# Nanobody design against a Nocardiaceae acyl carrier protein

Target, an acyl carrier protein from Nocardiaceae: MATQFTLEDLRRILREGSGDSAGLDGDFAEIEFETLGYESLALLETTSRIKREFGVTLDDDAVVAATTPQQLVDLVNTALLADAQAP

Starting nanobody, numbered sequentially along the chain: QVQLQESGGGLVQAGSSLRLACAATGSITNFALMGWYRQAPGKQRGMVAIIFSKGVANYADSVKGRFTISRDNAKNTVYLQMNSLKPEDTATYYCHALSSNYTSSSDTYELYWGQGTQVTVSS

Modelled complex:
Amino acid sequence: MATQFTLEDLRRILREGSGDSAGLDGDFAEIEFETLGYESLALLETTSRIKREFGVTLDDDAVVAATTPQQLVDLVNTALLADAQAP
Amino acid sequence: QVQLQESGGGLVQAGSSLRLACAATGSITNFALMGWYRQAPGKQRGMVAIIFSKGVANYADSVKGRFTISRDNAKNTVYLQMNSLKPEDTATYYCHALSSNYTSSSDTYELYWGQGTQVTVSS
Repeated sequence: MATQFTLEDLRRILREGSGDSAGLDGDFAEIEFETLGYESLALLETTSRIKREFGVTLDDDAVVAATTPQQLVDLVNTALLADAQAP
Repeated sequence: QVQLQESGGGLVQAGSSLRLACAATGSITNFALMGWYRQAPGKQRGMVAIIFSKGVANYADSVKGRFTISRDNAKNTVYLQMNSLKPEDTATYYCHALSSNYTSSSDTYELYWGQGTQVTVSS
């Protein structure tokens, strides 16, 4: 099981699901998903791939609140670390 | 190194309000995400609310409309306003903060937890 989710992991998953990679070639971390051309349905599909591949528990409502790639990466890493670190 | 200190827990009657605060002290002052988890005895730990540094917040369905999270980035403090408390809100509430080092050659993430503060809601 991976210990970290990265922007490169997200780039890969977005490319596999959507196919439109033009905005993904550069530094895309702070470009809003809507500006990159990704709508809510595409992000829900991306989230489903993340949950499956990384074994992480994510609330679909929480993912919608992440409007940029960096926010989504931060959210996923919080969930991964929380699963590994019981209070 | 970072310490998270919760305050504001207690014993209250159903329908009451409480405000939790969590102050982060130490060498790290720029958290990408802060929030609250809670755990009742015999239950799995669950997310209550999270807030990004730019102020976007998200909530568990069970607390939407009753709880409000906010943060003061200058003080590295996150708040949870809990209204219309119910007995099922009884739990230990844990503050958490995610730090990341985006300025290094690789991104790294650290998740910090507070000691927990007890909230007990009696009927």

All structures and binding outcomes here were computed, and none was measured.

Round 1. Predicted binding was preserved in the Y102T/E110S mutant. In CDR3, Tyr102 had hydrogen-bonded to target Gln70, while the shorter threonine made no lasting contact, suggesting that this bond was dispensable. Ser110, like the glutamate before it, only grazed target Leu81. The starting design remained the incumbent.

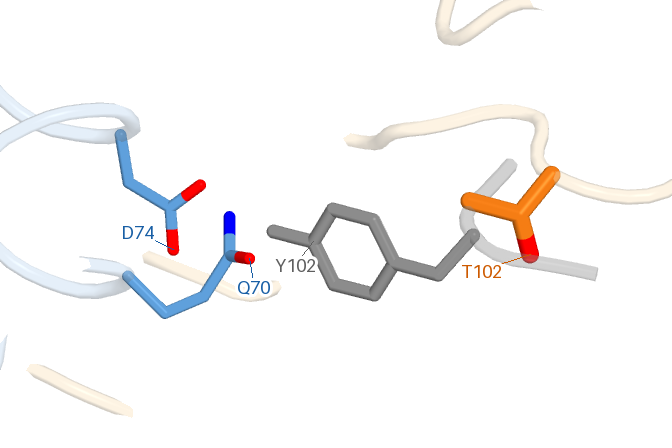
Y102T near target Gln70 and Asp74, with the old side chain gray, the new one orange and target residues blue. Only one of the repeated predictions is pictured each time, with dashes for its possible hydrogen bonds; the text goes by what most predictions agree on, which may be fewer bonds.

Round 2. With L33F and L98F, modelled engagement of the target waned sharply. Leu33 in CDR1 had rested against target Leu75, and Leu98 in CDR3 against target Asp74. The variant could not be placed reliably on the target, perhaps because one or both rings crowded that helix. Neither edit was kept.

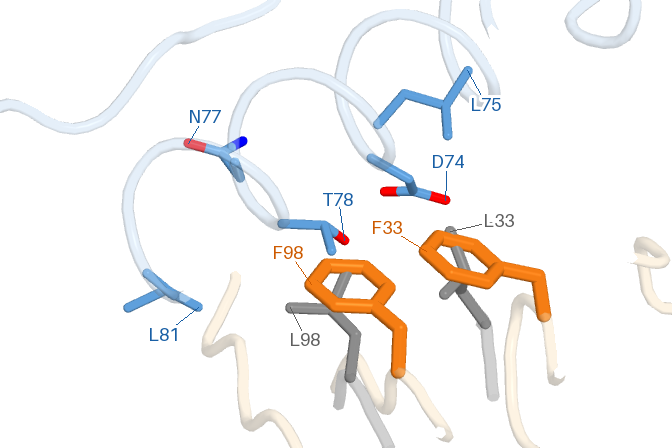
L98F and L33F beside target Asp74, Leu75, Asn77, Thr78 and Leu81.

Round 3. The complex bearing L98V and L111A was predicted to be far looser than the incumbent's. Again no trustworthy binding mode emerged. Leu111 in CDR3 had covered target Thr78, Leu81 and Ala82, so shortening both leucines may have removed too much nonpolar surface. Both edits were dropped.

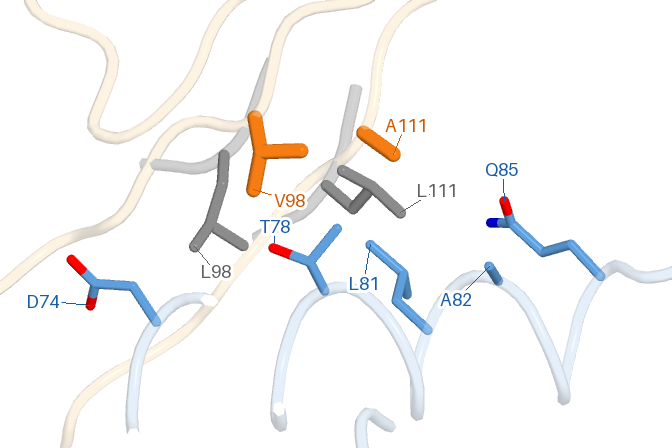
L111A and L98V with target Asp74, Thr78, Leu81, Ala82 and Gln85.

Round 4. For H96S with T108S, the prediction in a word was better. Both sat in CDR3 and hardly met the target. Ser96 gave up the histidine's faint contact with target Thr78, and Ser108 brushed target Gln4 as threonine had. These contacts did not explain the gain. The variant became the incumbent.

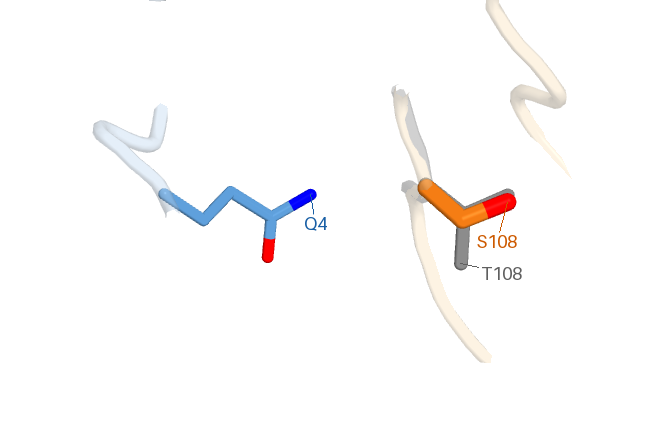
T108S next to target Gln4.

Round 5. The model output for I50A with Y109K was severely impaired binding. Tyr109 in CDR3 had packed against target Gln4, Val73, Asp74 and Asn77 and hydrogen-bonded to target Gln70 and Asp74. Lysine formed a salt bridge to that aspartate but kept only the Asn77 packing, probably a poor trade for a broad ring. Ala50 in CDR2 also lost light contacts with target Ala62 and Leu75. The incumbent stood.

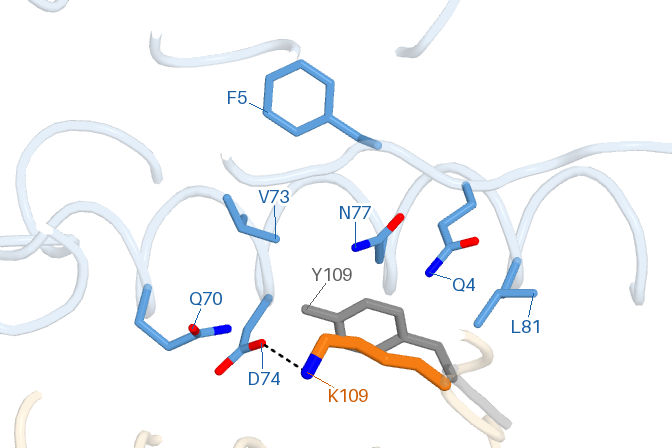
Y109K among target Gln4, Phe5, Gln70, Val73, Asp74, Asn77 and Leu81.

Round 6. Predicted binding was enhanced in the D107S/L111F mutant. Phe111 retained the leucine's packing on target Thr78, Leu81 and Ala82 and reached target Gln85, adding a hydrogen bond through its own backbone. Framework Trp113 gained packing on target Gln85 and Pro87. Ser107 in CDR3 kept its backbone bond to target Gln4 while shedding a negative charge, which may suit this acidic target. Either edit could have helped, and both were carried forward.

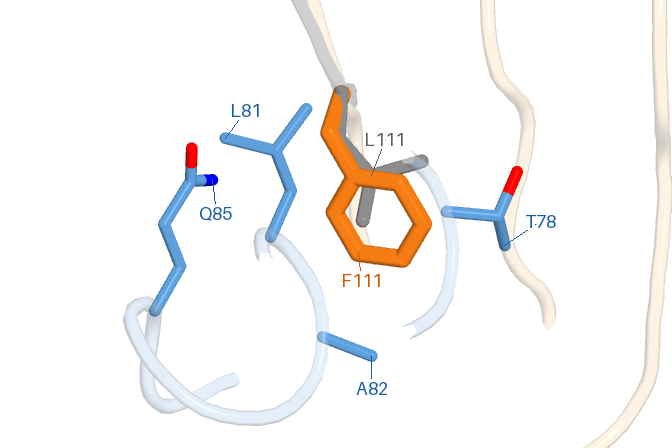
L111F against target Thr78, Leu81, Ala82 and Gln85.

Round 7. Computed engagement by the A57K/L98H variant fell steeply. Ala57 in CDR2 had only skimmed target Ala65, whereas Leu98 had packed on target Asp74. With no dependable model of the complex, the cause stayed uncertain, though a polar ring may have been a poor substitute for leucine. The edits were discarded.

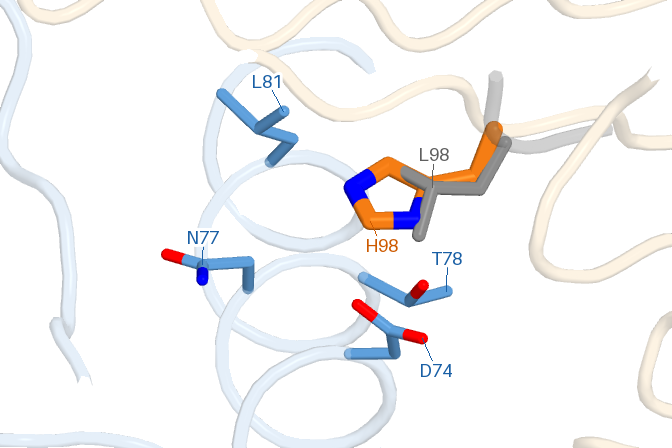
L98H near target Asp74, Asn77, Thr78 and Leu81.

Round 8. With L33I and S100R, the modelled complex was tighter than the incumbent's. Leu33 had by now been packing only on target Asp74, and the β-branched isoleucine extended this to target Leu75 and Thr78. In CDR3, Arg100 replaced a serine that had no persistent contact, lying against target Gln70 and Asp74 and forming a salt bridge with the latter. Binder Tyr102 lost contacts with those two residues. Broader packing and charge pairing were both plausible contributors to this new incumbent.

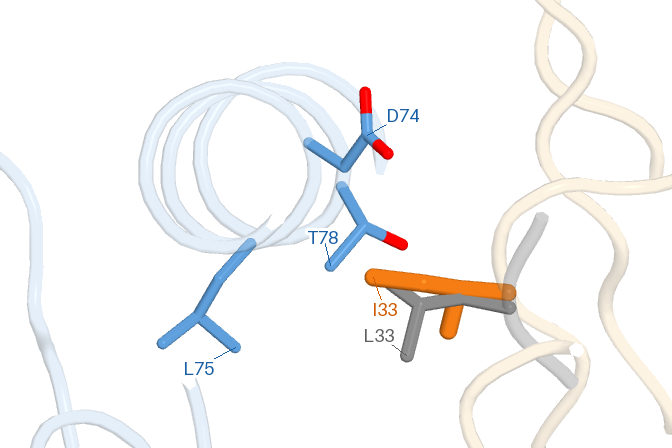
L33I beside target Asp74, Leu75 and Thr78.

Round 9. N58Q with F111H was, in short, predicted to be much worse. Gln58 in CDR2 still packed on target Asp61 and Ala62 but lacked the asparagine's hydrogen bond to target Asp59. His111 held only target Leu81, and framework Arg45 and Trp113 lost bonds to the target's backbone. The smaller, more polar ring probably suited this largely nonpolar patch poorly. Neither edit was retained.

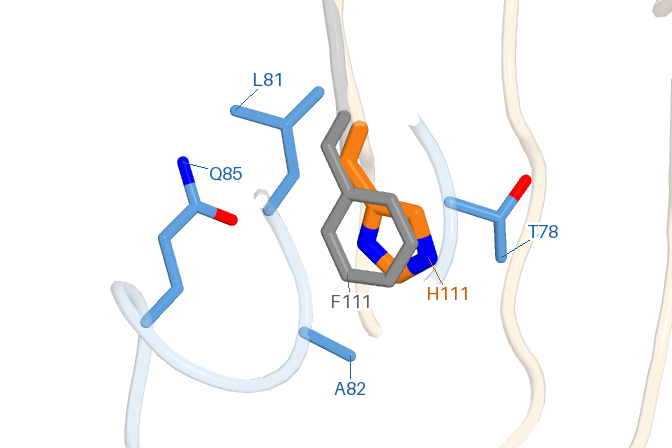
F111H with target Thr78, Leu81, Ala82 and Gln85.

Round 10. For F52I with S108L, the model returned greatly weakened binding. Phe52 in CDR2 had spanned target Ala66 and Gln71, and isoleucine reached only the glutamine. Leu108 gained a backbone hydrogen bond to target Gln4, but binder Arg45 and Phe111 lost their bonds to target Gln85. The cost could have come from either edit, and the incumbent was unchanged.

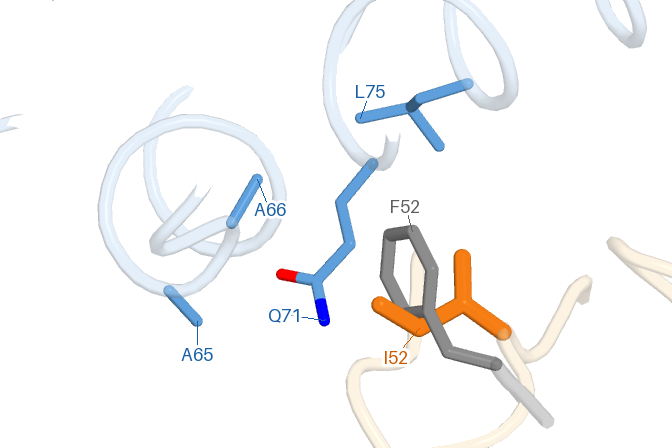
F52I near target Ala65, Ala66, Gln71 and Leu75.

Round 11. Predicted binding was greatly diminished in the S108G/Y109R mutant. Arg109 lost the tyrosine's hydrogen bonds and its packing on target Val73, Asp74 and Asn77, merely brushing target Gln4 and Leu81. Gly108 made a backbone bond to target Gln4, though it may also have loosened the loop. As in round 5, a flexible cation seemed unable to replace the ring. Both edits were set aside.

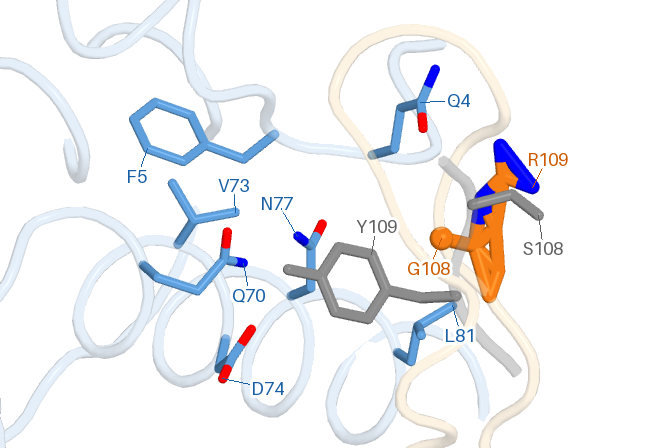
Y109R and S108G among target Gln4, Phe5, Gln70, Val73, Asp74, Asn77 and Leu81.

Round 12. Modelled engagement intensified with N58A and Y109F. Phe109 gave up the hydroxyl's bonds to target Gln70 and Asp74 but kept the packing on target Val73, Asp74 and Asn77, suggesting that the ring was what mattered. Ala58 lost the bond to target Asp59 yet still rested on target Asp61 and Ala62. Nearby, binder Met47, Ile50 and Lys64 gained packing on target Asp59, Ala62 and Asp61 respectively, perhaps because alanine allowed a closer approach. This pair entered the incumbent.

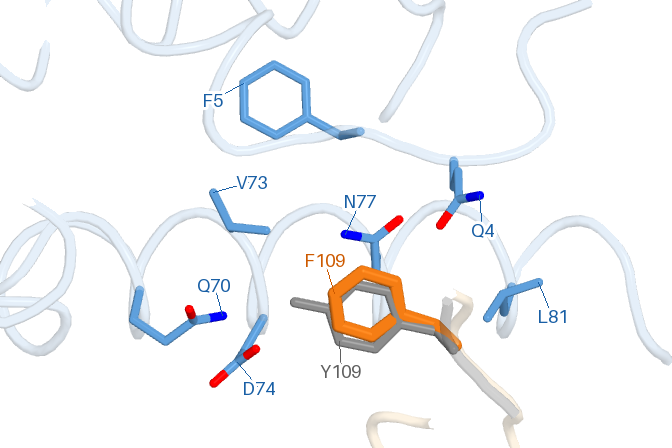
Y109F with target Gln4, Phe5, Gln70, Val73, Asp74, Asn77 and Leu81.

Round 13. The complex carrying V56G and F111V was expected to be much looser than the incumbent's. Gly56 in CDR2 lost the valine's contact with target Ala65. Val111 reached only target Leu81, and framework Arg45 and Tyr94 came away from target Pro87. Both edits removed nonpolar bulk, a likely reason for the loss, and neither was kept.

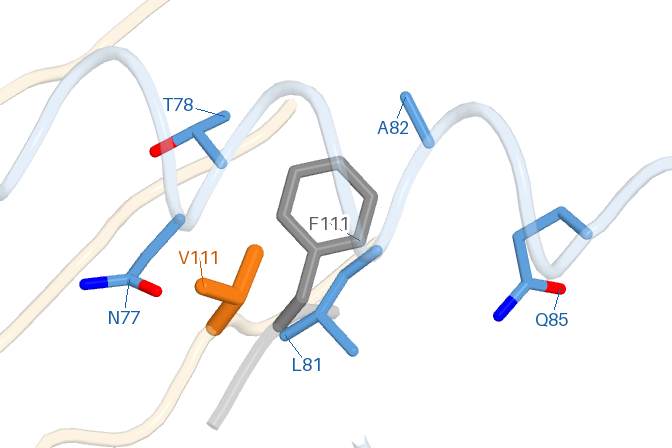
F111V beside target Asn77, Thr78, Leu81, Ala82 and Gln85.

Round 14. The one-word prediction for L98E with F111L was worse. Glu98 hydrogen-bonded to target Thr78, but it lost the leucine's packing on target Asn77 and put a negative charge beside target Asp74. Returning to Leu111 kept target Leu81 and Ala82 covered but released Thr78 and Gln85. Repulsion and reduced coverage may both have counted. The incumbent stayed.

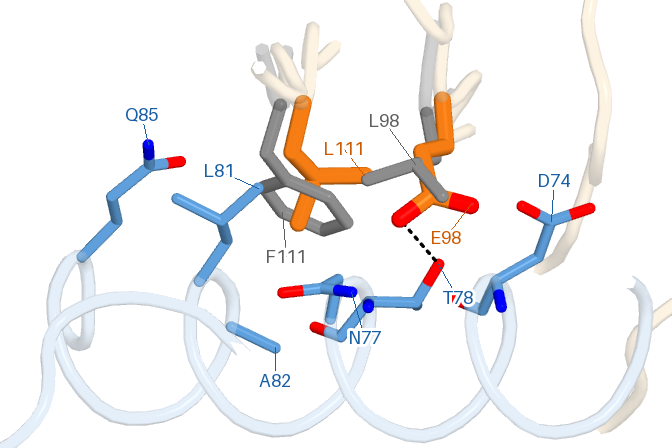
F111L and L98E with target Asp74, Asn77, Thr78, Leu81, Ala82 and Gln85.

Round 15. Given F52I and R100K, the model reported heavily impaired binding. Ile52 kept target Gln71 but lost the ring's contacts with target Ala65 and Ala66. Lys100, though still positive, made no salt bridge to target Asp74 and only grazed target Gln70, perhaps lacking arginine's reach and flat guanidinium group. The two effects could not be separated, and both edits were dropped.

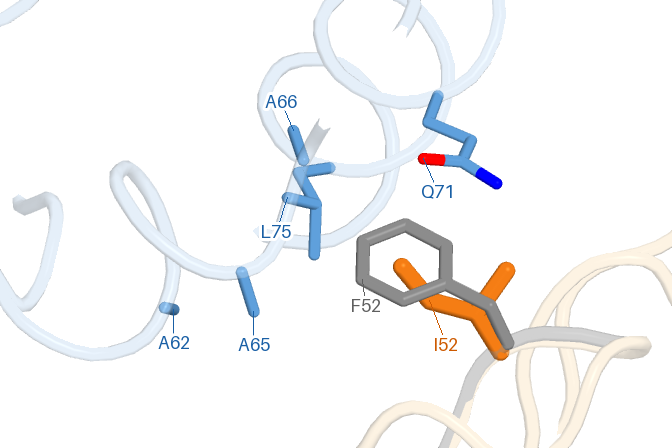
F52I near target Ala62, Ala65, Ala66, Gln71 and Leu75.

Round 16. Predicted binding was essentially unchanged in the V56T/S107N mutant. Threonine, similar in shape to valine, still packed on target Ala65. Asn107 kept the hydrogen bond to target Gln4, which used the binder's backbone and so presumably depended little on the side chain. The incumbent was retained.

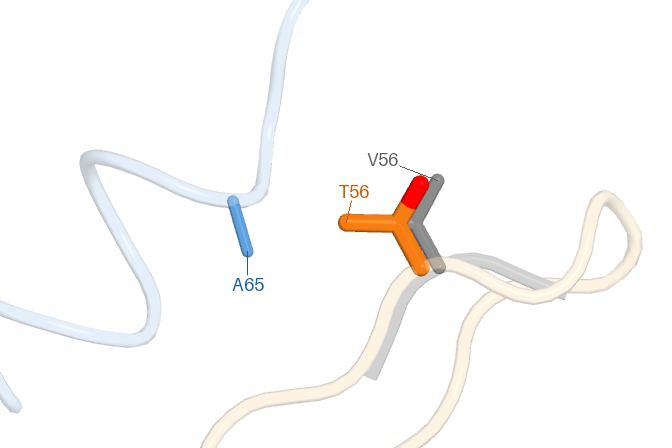
V56T against target Ala65.

Round 17. With I50L and F111Y, computed engagement waned greatly. Leu50 lost the isoleucine's packing on target Ala62 and only brushed target Leu75. Tyr111 still covered target Thr78, Leu81 and Ala82 but lost target Gln85, as did binder Arg45. The added hydroxyl or the shifted branch at position 50 may have disturbed the fit. Neither edit was adopted.

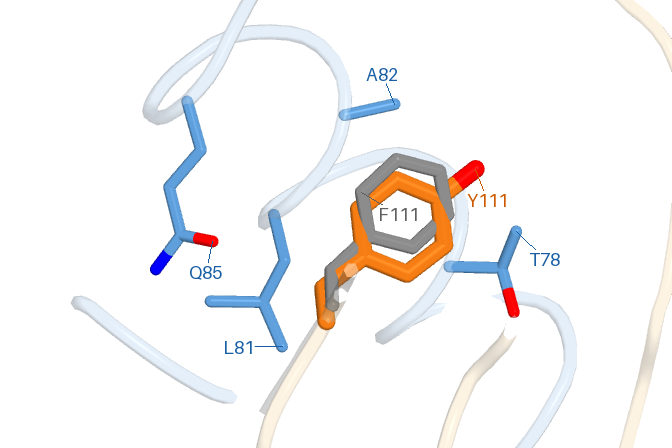
F111Y with target Thr78, Leu81, Ala82 and Gln85.

The best design was the round 12 incumbent, carrying L33I, N58A, H96S, S100R, D107S, T108S, Y109F and L111F. It had a confidently modelled interface and was predicted to bind far better than the start.

Final sequence: QVQLQESGGGLVQAGSSLRLACAATGSITNFAIMGWYRQAPGKQRGMVAIIFSKGVAAYADSVKGRFTISRDNAKNTVYLQMNSLKPEDTATYYCSALSRNYTSSSSSFEFYWGQGTQVTVSS

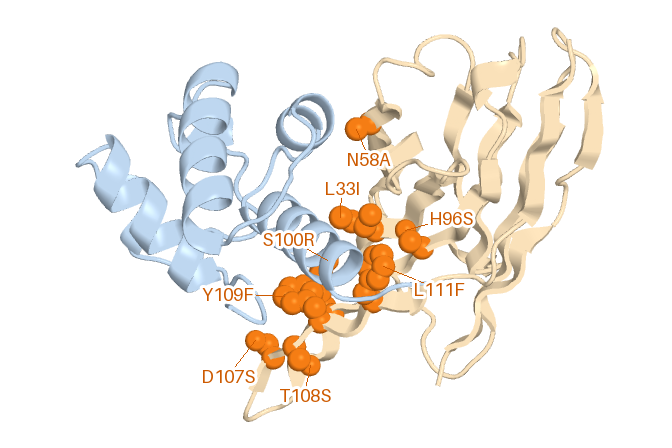
The final complex, with the target pale blue, the binder pale orange and side chains that differ from the start as orange spheres.

Because edits came in pairs, the preferences at single positions were inferences. The predictions favored broad nonpolar coverage of the target helix from Gln70 to Ala82. Binder Phe109 covered target Val73, Asp74 and Asn77, while binder Phe111 covered target Thr78, Leu81, Ala82 and Gln85, with framework Arg45 and Trp113 holding the target's tail. Aliphatic Ile33 and Leu98 sat by target Asp74, and Arg100 paired with its charge. In CDR2, the predictions favored Phe52 over target Ala65, Ala66 and Gln71, Ile50 against target Ala62, and a small residue at 58. Binder positions 102, 107 and 110 appeared tolerant, and 56 accepted valine or threonine.

The predictions argued against replacing Leu98, shrinking Phe52, placing a cation at 109, swapping Arg100 for lysine, or making 111 smaller or more polar. A new salt bridge or hydrogen bond did not rescue variants that lost packing.